# A nanobody against a staphylococcal SarA/SarZ/Rot-like regulator

A histidine at the end of a helix marks one edge of the binding site on this target, a SarA/SarZ/Rot-like helix-turn-helix transcriptional regulator from Staphylococcus. Beside it lie aromatic and aliphatic side chains, and beyond them an acidic loop.

Target sequence: MLTYQQRTTLGGVAMSEAINQLITTECQLSQIKHWLKATHQMNMEEFIILYKIHSVEKMSGKELRDTLHYEMKWNTSKIDVLIRKLYKKGLIAKQRSETDERQVFYLLDEGTA

Starting nanobody (VHH): QGQLVESGGGLVQPGGSLRLSCADAGDTFSTKRMAWYRQAPGKERELVARILPVGLTKYADFVKGRFTISRDNAKSTLYLQMNSLKPEDTAMYYCARIEPREGDPRAYYWGQGTRVTVSA

The predicted pose of the binder on its target:
Amino acid sequence: MLTYQQRTTLGGVAMSEAINQLITTECQLSQIKHWLKATHQMNMEEFIILYKIHSVEKMSGKELRDTLHYEMKWNTSKIDVLIRKLYKKGLIAKQRSETDERQVFYLLDEGTA
Amino acid sequence: QGQLVESGGGLVQPGGSLRLSCADAGDTFSTKRMAWYRQAPGKERELVARILPVGLTKYADFVKGRFTISRDNAKSTLYLQMNSLKPEDTAMYYCARIEPREGDPRAYYWGQGTRVTVSA
Repeated sequence: MLTYQQRTTLGGVAMSEAINQLITTECQLSQIKHWLKATHQMNMEEFIILYKIHSVEKMSGKELRDTLHYEMKWNTSKIDVLIRKLYKKGLIAKQRSETDERQVFYLLDEGTA
Repeated sequence: QGQLVESGGGLVQPGGSLRLSCADAGDTFSTKRMAWYRQAPGKERELVARILPVGLTKYADFVKGRFTISRDNAKSTLYLQMNSLKPEDTAMYYCARIEPREGDPRAYYWGQGTRVTVSA
């Protein structure tokens, strides 16, 4: 059984370790964001979208917007701007649905014929 | 808009290896999507592998783990390590860069090619 002092000390250490880990994570993210911008002219949000599409063969615009809104709390306007940036950079392609021309799919590679 | 110059092609026996290089004279290499394509006589040019600025790769199905695409941003050079070469890999190999332009963000810019011949 832990003594009162051991419980209090353990709680204080756990809080301090949690705060230190948060700061360390933020520092690491700051360095990654700097590297992305300096090396690739890309912000973290663009990279996240790029990686989401990479993880599947292709992804509908609706699916992409719904996923990022849920996971990141990004609004649709922000997501559409980021998609347009990636498209204009030639890093993603788009493909209209054969059955519903209002539906657009995003993919990293040109459509396979 | 730098020139792309391929090298490293040659004659090799089946099962052999070659390393292709593509020097990019442009100063924005690290921001560009790069790829290797190949074209055998009488066939259409086909994708071999591509690599995005952040190092995300994709390979054509026929590669089956035999080739590795990589990039060295400090040297502005794209590589293709080709192992376990087969006679059907005989082709002209081209380096390609996506060079976005108005109306066509996926416009290709091509190198001159380097020939790979795999024969007994």

Numbering is sequential along each chain rather than by an antibody scheme. All structures and changes in binding are computed, and none has been checked by experiment. Each candidate is made from, and compared with, the best design so far, called the template.

## P53N+P100D

The binder's P53, in CDR2, rests against target H40 and L91 and forms a backbone hydrogen bond with H40; its P100, in CDR3, touches target K89. With both replaced, the candidate is predicted to bind more weakly. No reliable pose emerges. The prolines may hold their loops in shape, but their effects cannot be separated.

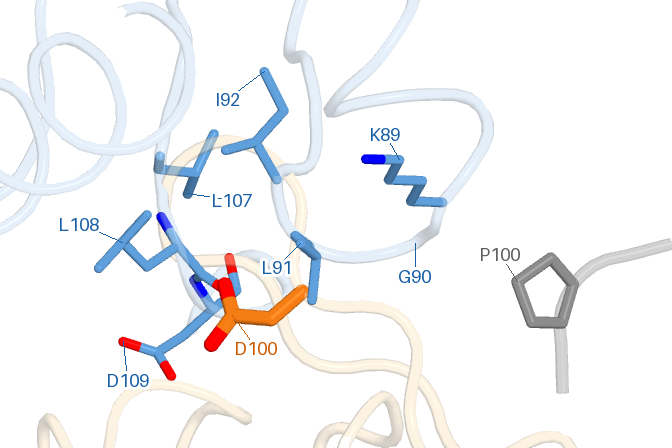
P100D on the template's pose near target K89, G90 and L91, with the old side chain gray, the new one orange and target residues blue. In every panel, a dashed line is a polar contact in that particular model; only those that persist from model to model count as bonds in the text.

## V54L

This replacement enlarges a CDR2 valine that sits against target H40, M42 and F47. The modelled interaction gets weaker, and the binder cannot be placed with confidence. Since leucine is also hydrophobic, the likely difficulty is size or shape.

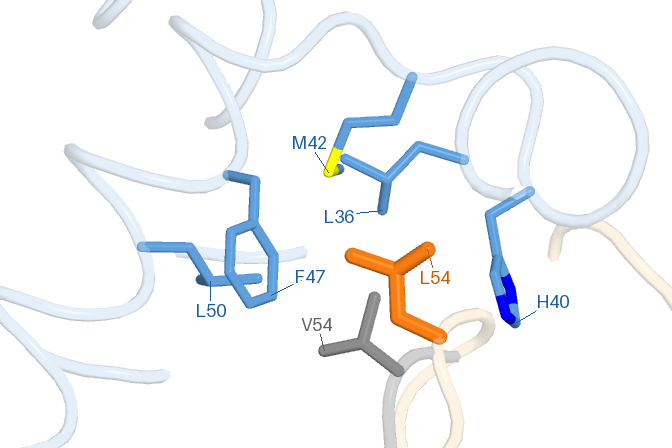
V54L beside target H40, M42 and F47.

## I98V

In CDR3, I98 lies against target G90, and valine shortens it by one carbon. Predicted binding is about the same, so the template stays. V98 has no lasting contact, and the pose shifts: binder S30 loses its hydrogen bonds to target T39 and H40, while binder R50 gains one to target H54. Such gains and losses may cancel.

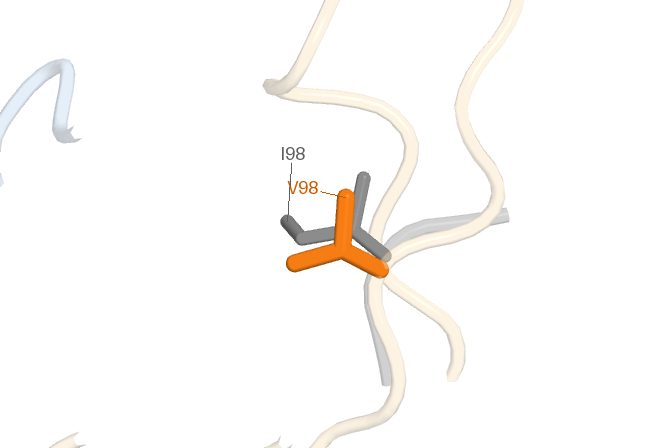
I98V, with the old binder laid onto the new pose.

## L56T

The CDR2 residue L56 leans on the rings of target Y51 and H54. Threonine in its place makes the modelled interaction weaker. There is no dependable pose, but a shorter, more polar side chain probably covers those rings less well.

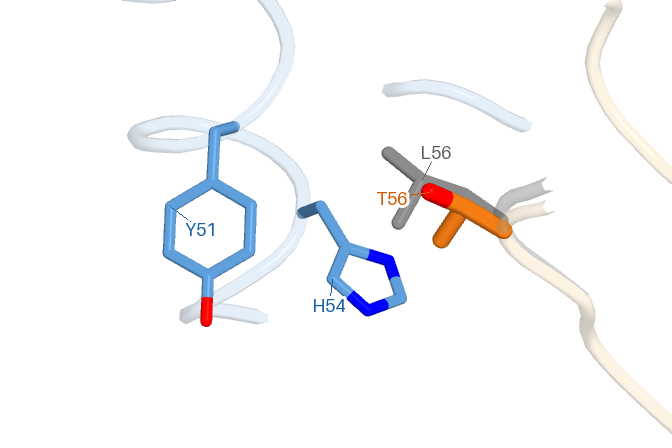
L56T on the template's pose, beside target Y51 and H54.

## R50H+K58H+Y108N

Binder R50 and K58, in CDR2, form salt bridges with target D109, while Y108 in CDR3 touches and hydrogen-bonds to target E110. This candidate is predicted to bind more weakly, and its placement is uncertain. Histidine, short and mostly uncharged, is probably a poor partner for the aspartate, though losing the tyrosine could also matter.

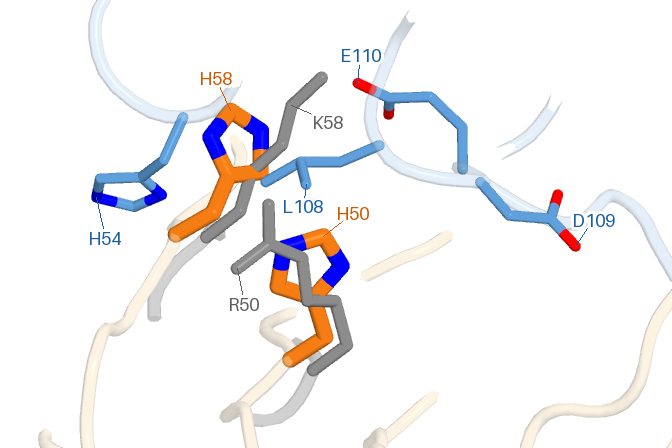
R50H+K58H near target H54, L108 and D109.

## T31I+R33I

In CDR1, T31 touches target H40 and Q41, and R33 forms a salt bridge with target D109 and a hydrogen bond to the backbone of target L108. With isoleucine at both positions, the modelled interaction gets stronger, and the candidate becomes the template.

I31 keeps the threonine's partners, and I33 settles against target L91. Binder R50 gains a hydrogen bond to target H54, and binder L52 reaches target L108. Better hydrophobic contact appears to outweigh the lost polar bonds, although neither replacement is tested alone.

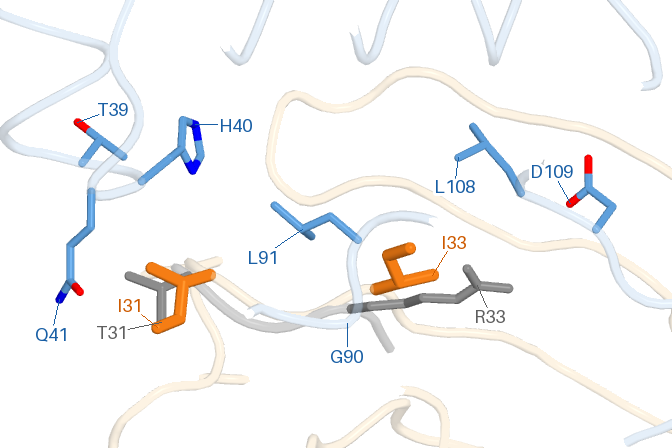
T31I+R33I with target H40, Q41, L91 and D109.

## I98V with T31I+R33I in place

In the new template, binder I98 only grazes target G90. Shortened to valine here, it gives a candidate predicted to bind far more weakly, with no trustworthy pose. So faint a contact does not explain the loss, and the contrast with the earlier neutral result suggests that the effect depends on the surrounding sequence.

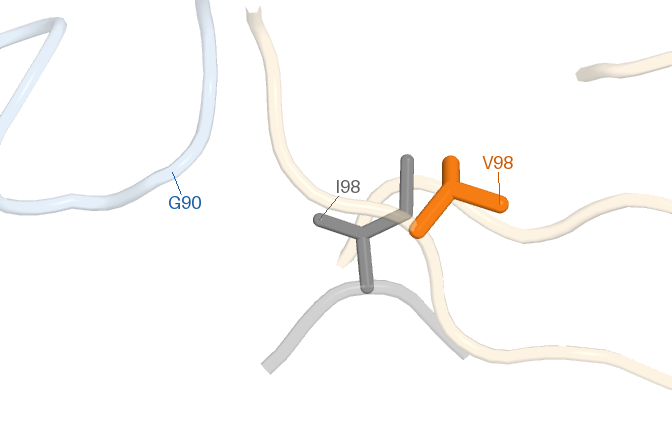
I98V on the template's pose, near target G90.

## G103T

The CDR3 glycine G103 has no persistent contact with the target. Threonine leaves predicted binding essentially unchanged and is not carried forward. It finds no partner either, so it probably lies clear of the interface.

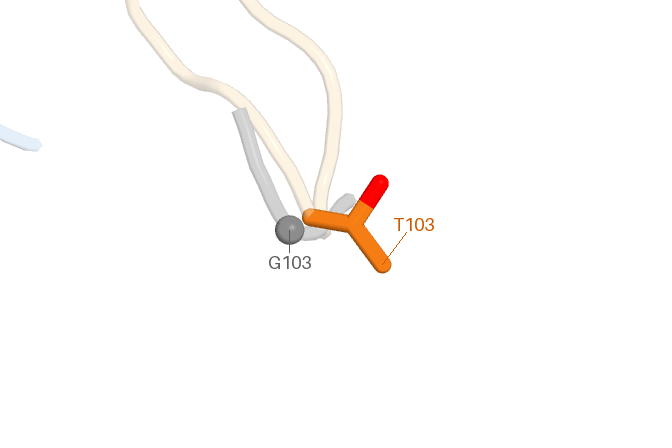
G103T, with no target residue close enough to draw.

## V54Y+P100W+Y108V

Binder V54 meets target H40, M42 and F47, binder P100 meets target K89, and binder Y108 now touches target A113. The modelled interaction gets much weaker when all three are replaced, and no clear pose remains. Crowding at position 54 would agree with the V54L result, but either other replacement could contribute.

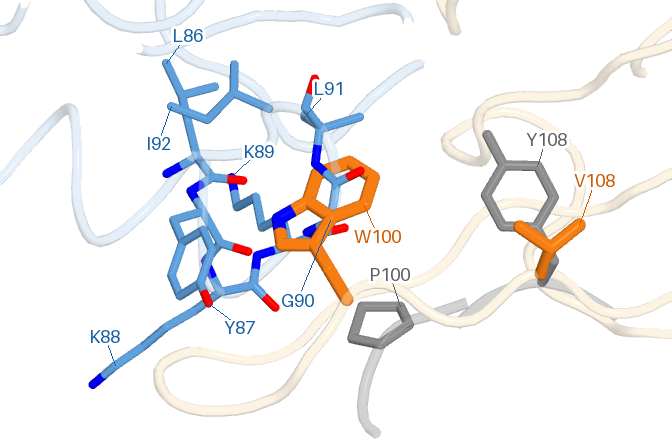
P100W+Y108V on the template's pose, with target Y87, K88, K89 and G90.

## P105K+R106M

In CDR3, P105 rests on target Y87. Its neighbour R106 hydrogen-bonds to the backbone of target G90 and L108, lies along G90, I92 and A93, and forms a salt bridge with E110. The candidate is predicted to bind far more weakly and cannot be placed reliably. Methionine lacks arginine's charge and hydrogen-bond donors, a plausible cause, although the proline's share is unknown.

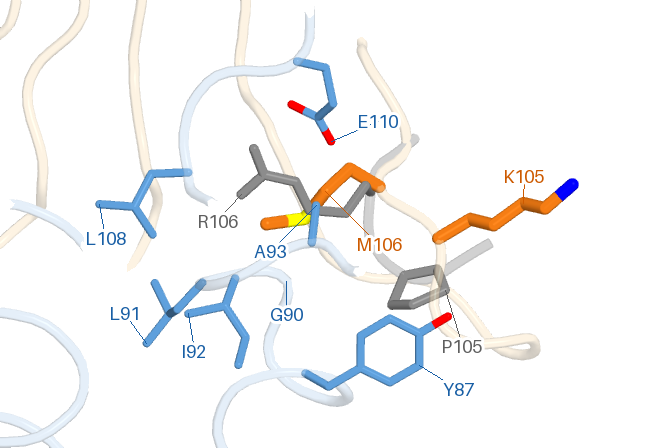
P105K+R106M on the template's pose, near target Y87, G90, L108 and E110.

## L56E

Glutamate replaces the binder leucine that covers target Y51 and H54. The modelled interaction gets far weaker, leaving no convincing pose. Together with L56T, this suggests that the rings favor a nonpolar partner; a carboxylate would be costly to shield from water.

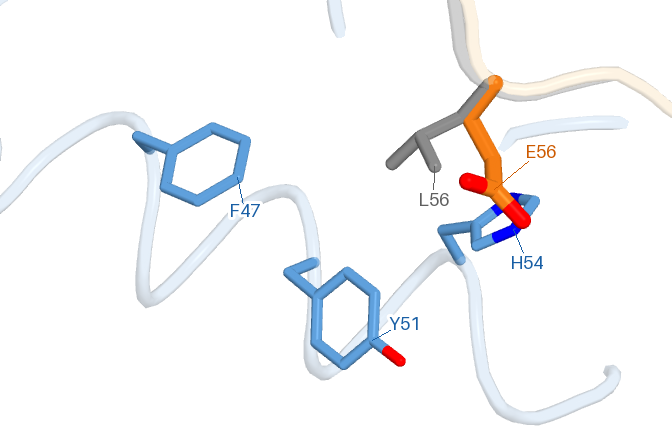
L56E on the template's pose, beside target F47, Y51 and H54.

## V54T+P105D

These replacements alter binder V54, against target H40, M42 and F47, and binder P105, against target Y87. Much weaker binding is predicted, and the pose is unresolved. Threonine resembles valine in shape, so its hydroxyl may be unwelcome in this largely nonpolar patch, but the aspartate could equally be responsible.

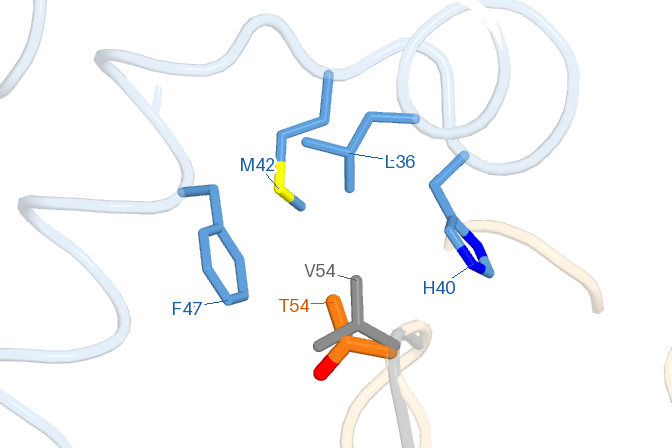
V54T on the template's pose, among target L36, H40, M42 and F47.

## K32R+E99N+D104G

None of K32 in CDR1 or E99 and D104 in CDR3 holds a steady contact with the target. The candidate is predicted to bind more tightly, and all three replacements enter the template.

The backbone of G104 hydrogen-bonds to target E110, while R32 and N99 brush target K89 and G90, respectively. The pose shifts, adding CDR2 contacts with target H54 and F47 at the expense of CDR1 contacts with target T39 and H40. Removing two negative charges may ease the approach to the acidic loop, and glycine may free the backbone, but no single replacement can be credited.

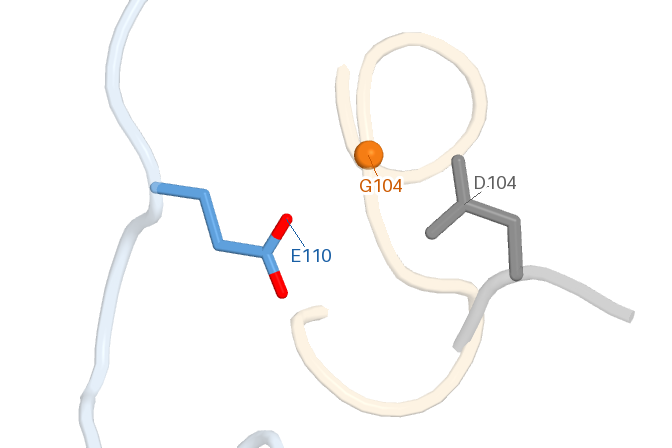
D104G near target E110, with the old binder laid onto the new pose.

## A107Y

A107, in CDR3, has no regular partner on the target. With tyrosine there, the modelled interaction gets stronger, and this candidate is the new template.

Y107 makes no steady contact either. The pose shifts, however, restoring the contacts of binder S30 and I31 around target T39 and H40, while some CDR2 contacts disappear, including that of V54 with target M42. The benefit is presumably indirect, perhaps through the shape of CDR3.

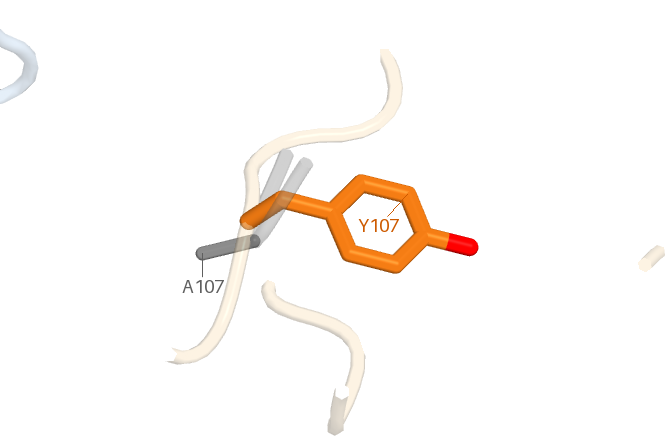
A107Y, with the old binder laid onto the new pose.

## Y108E

Binder Y108 lies against target T112 in this template. The glutamate variant is predicted to bind far more weakly. E108 holds no contact, and the binder shifts, losing the restored CDR1 contacts while gaining others. Loss of the ring and repulsion from the target's acidic loop are both plausible causes.

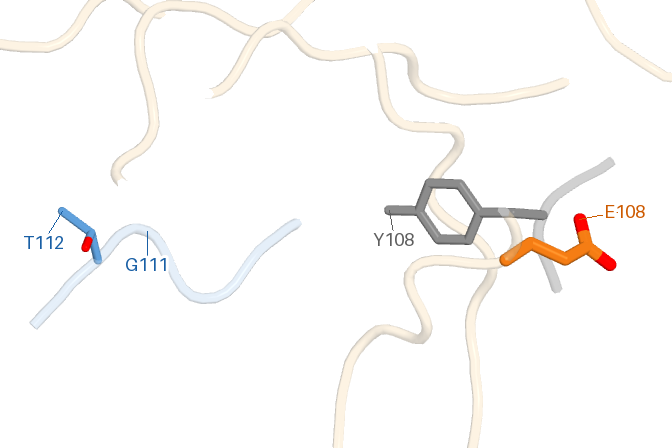
Y108E beside target G111 and T112.

## P53Y

Tyrosine replaces the CDR2 proline that touches target H40 and L91. The modelled interaction gets much weaker. Y53 still meets H40 but loses L91, and binder S30 and I31 lose their hold on target T39 and H40. The bulky ring probably fits poorly where the compact proline sat.

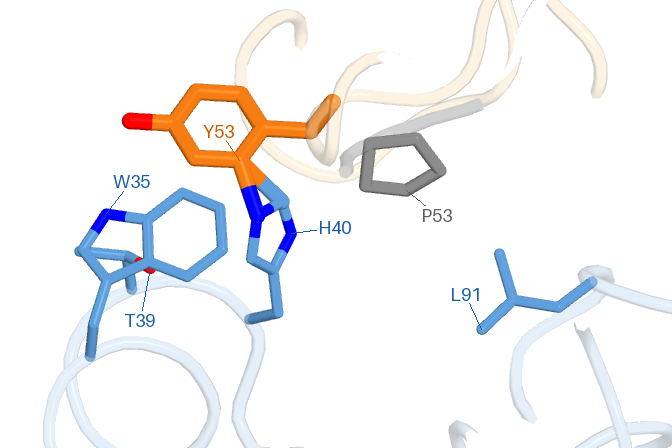
P53Y among target W35, T39, H40 and L91.

## T31I+K32R+R33I+E99N+D104G+A107Y

The best design overall is the A107Y candidate, which carries these six replacements. It is predicted to bind far more tightly than the starting nanobody, and its interface is modelled with confidence.

Final sequence: QGQLVESGGGLVQPGGSLRLSCADAGDTFSIRIMAWYRQAPGKERELVARILPVGLTKYADFVKGRFTISRDNAKSTLYLQMNSLKPEDTAMYYCARINPREGGPRYYYWGQGTRVTVSA

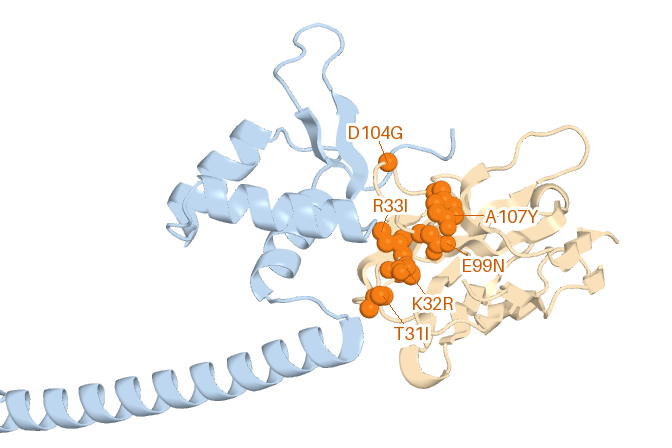
The final complex, with the target pale blue, the binder pale orange and side chains that differ from the start as orange spheres.

The predictions favor a compact, nonpolar CDR2 surface: P53 against target H40 and L91, V54 against target H40 and F47, and L56 over target Y51 and H54. In CDR1, the isoleucine pair at 31 and 33 extends this surface, and S30 hydrogen-bonds to target T39 and H40.

At the acidic loop, the favored designs keep long, basic side chains, with binder R50 and K58 facing target D109 and binder R106 engaging target E110 and nearby backbone, although these positions are only tested in combination. They also keep binder Y108, which finally rests on target T112, and benefit from a tyrosine at 107 and from the less acidic combination K32R+E99N+D104G.

On the binder, the predictions argue against extra bulk at 53 or 54, polar side chains at 56, negative charge at 108, and shortening I98 once the CDR1 isoleucines are present.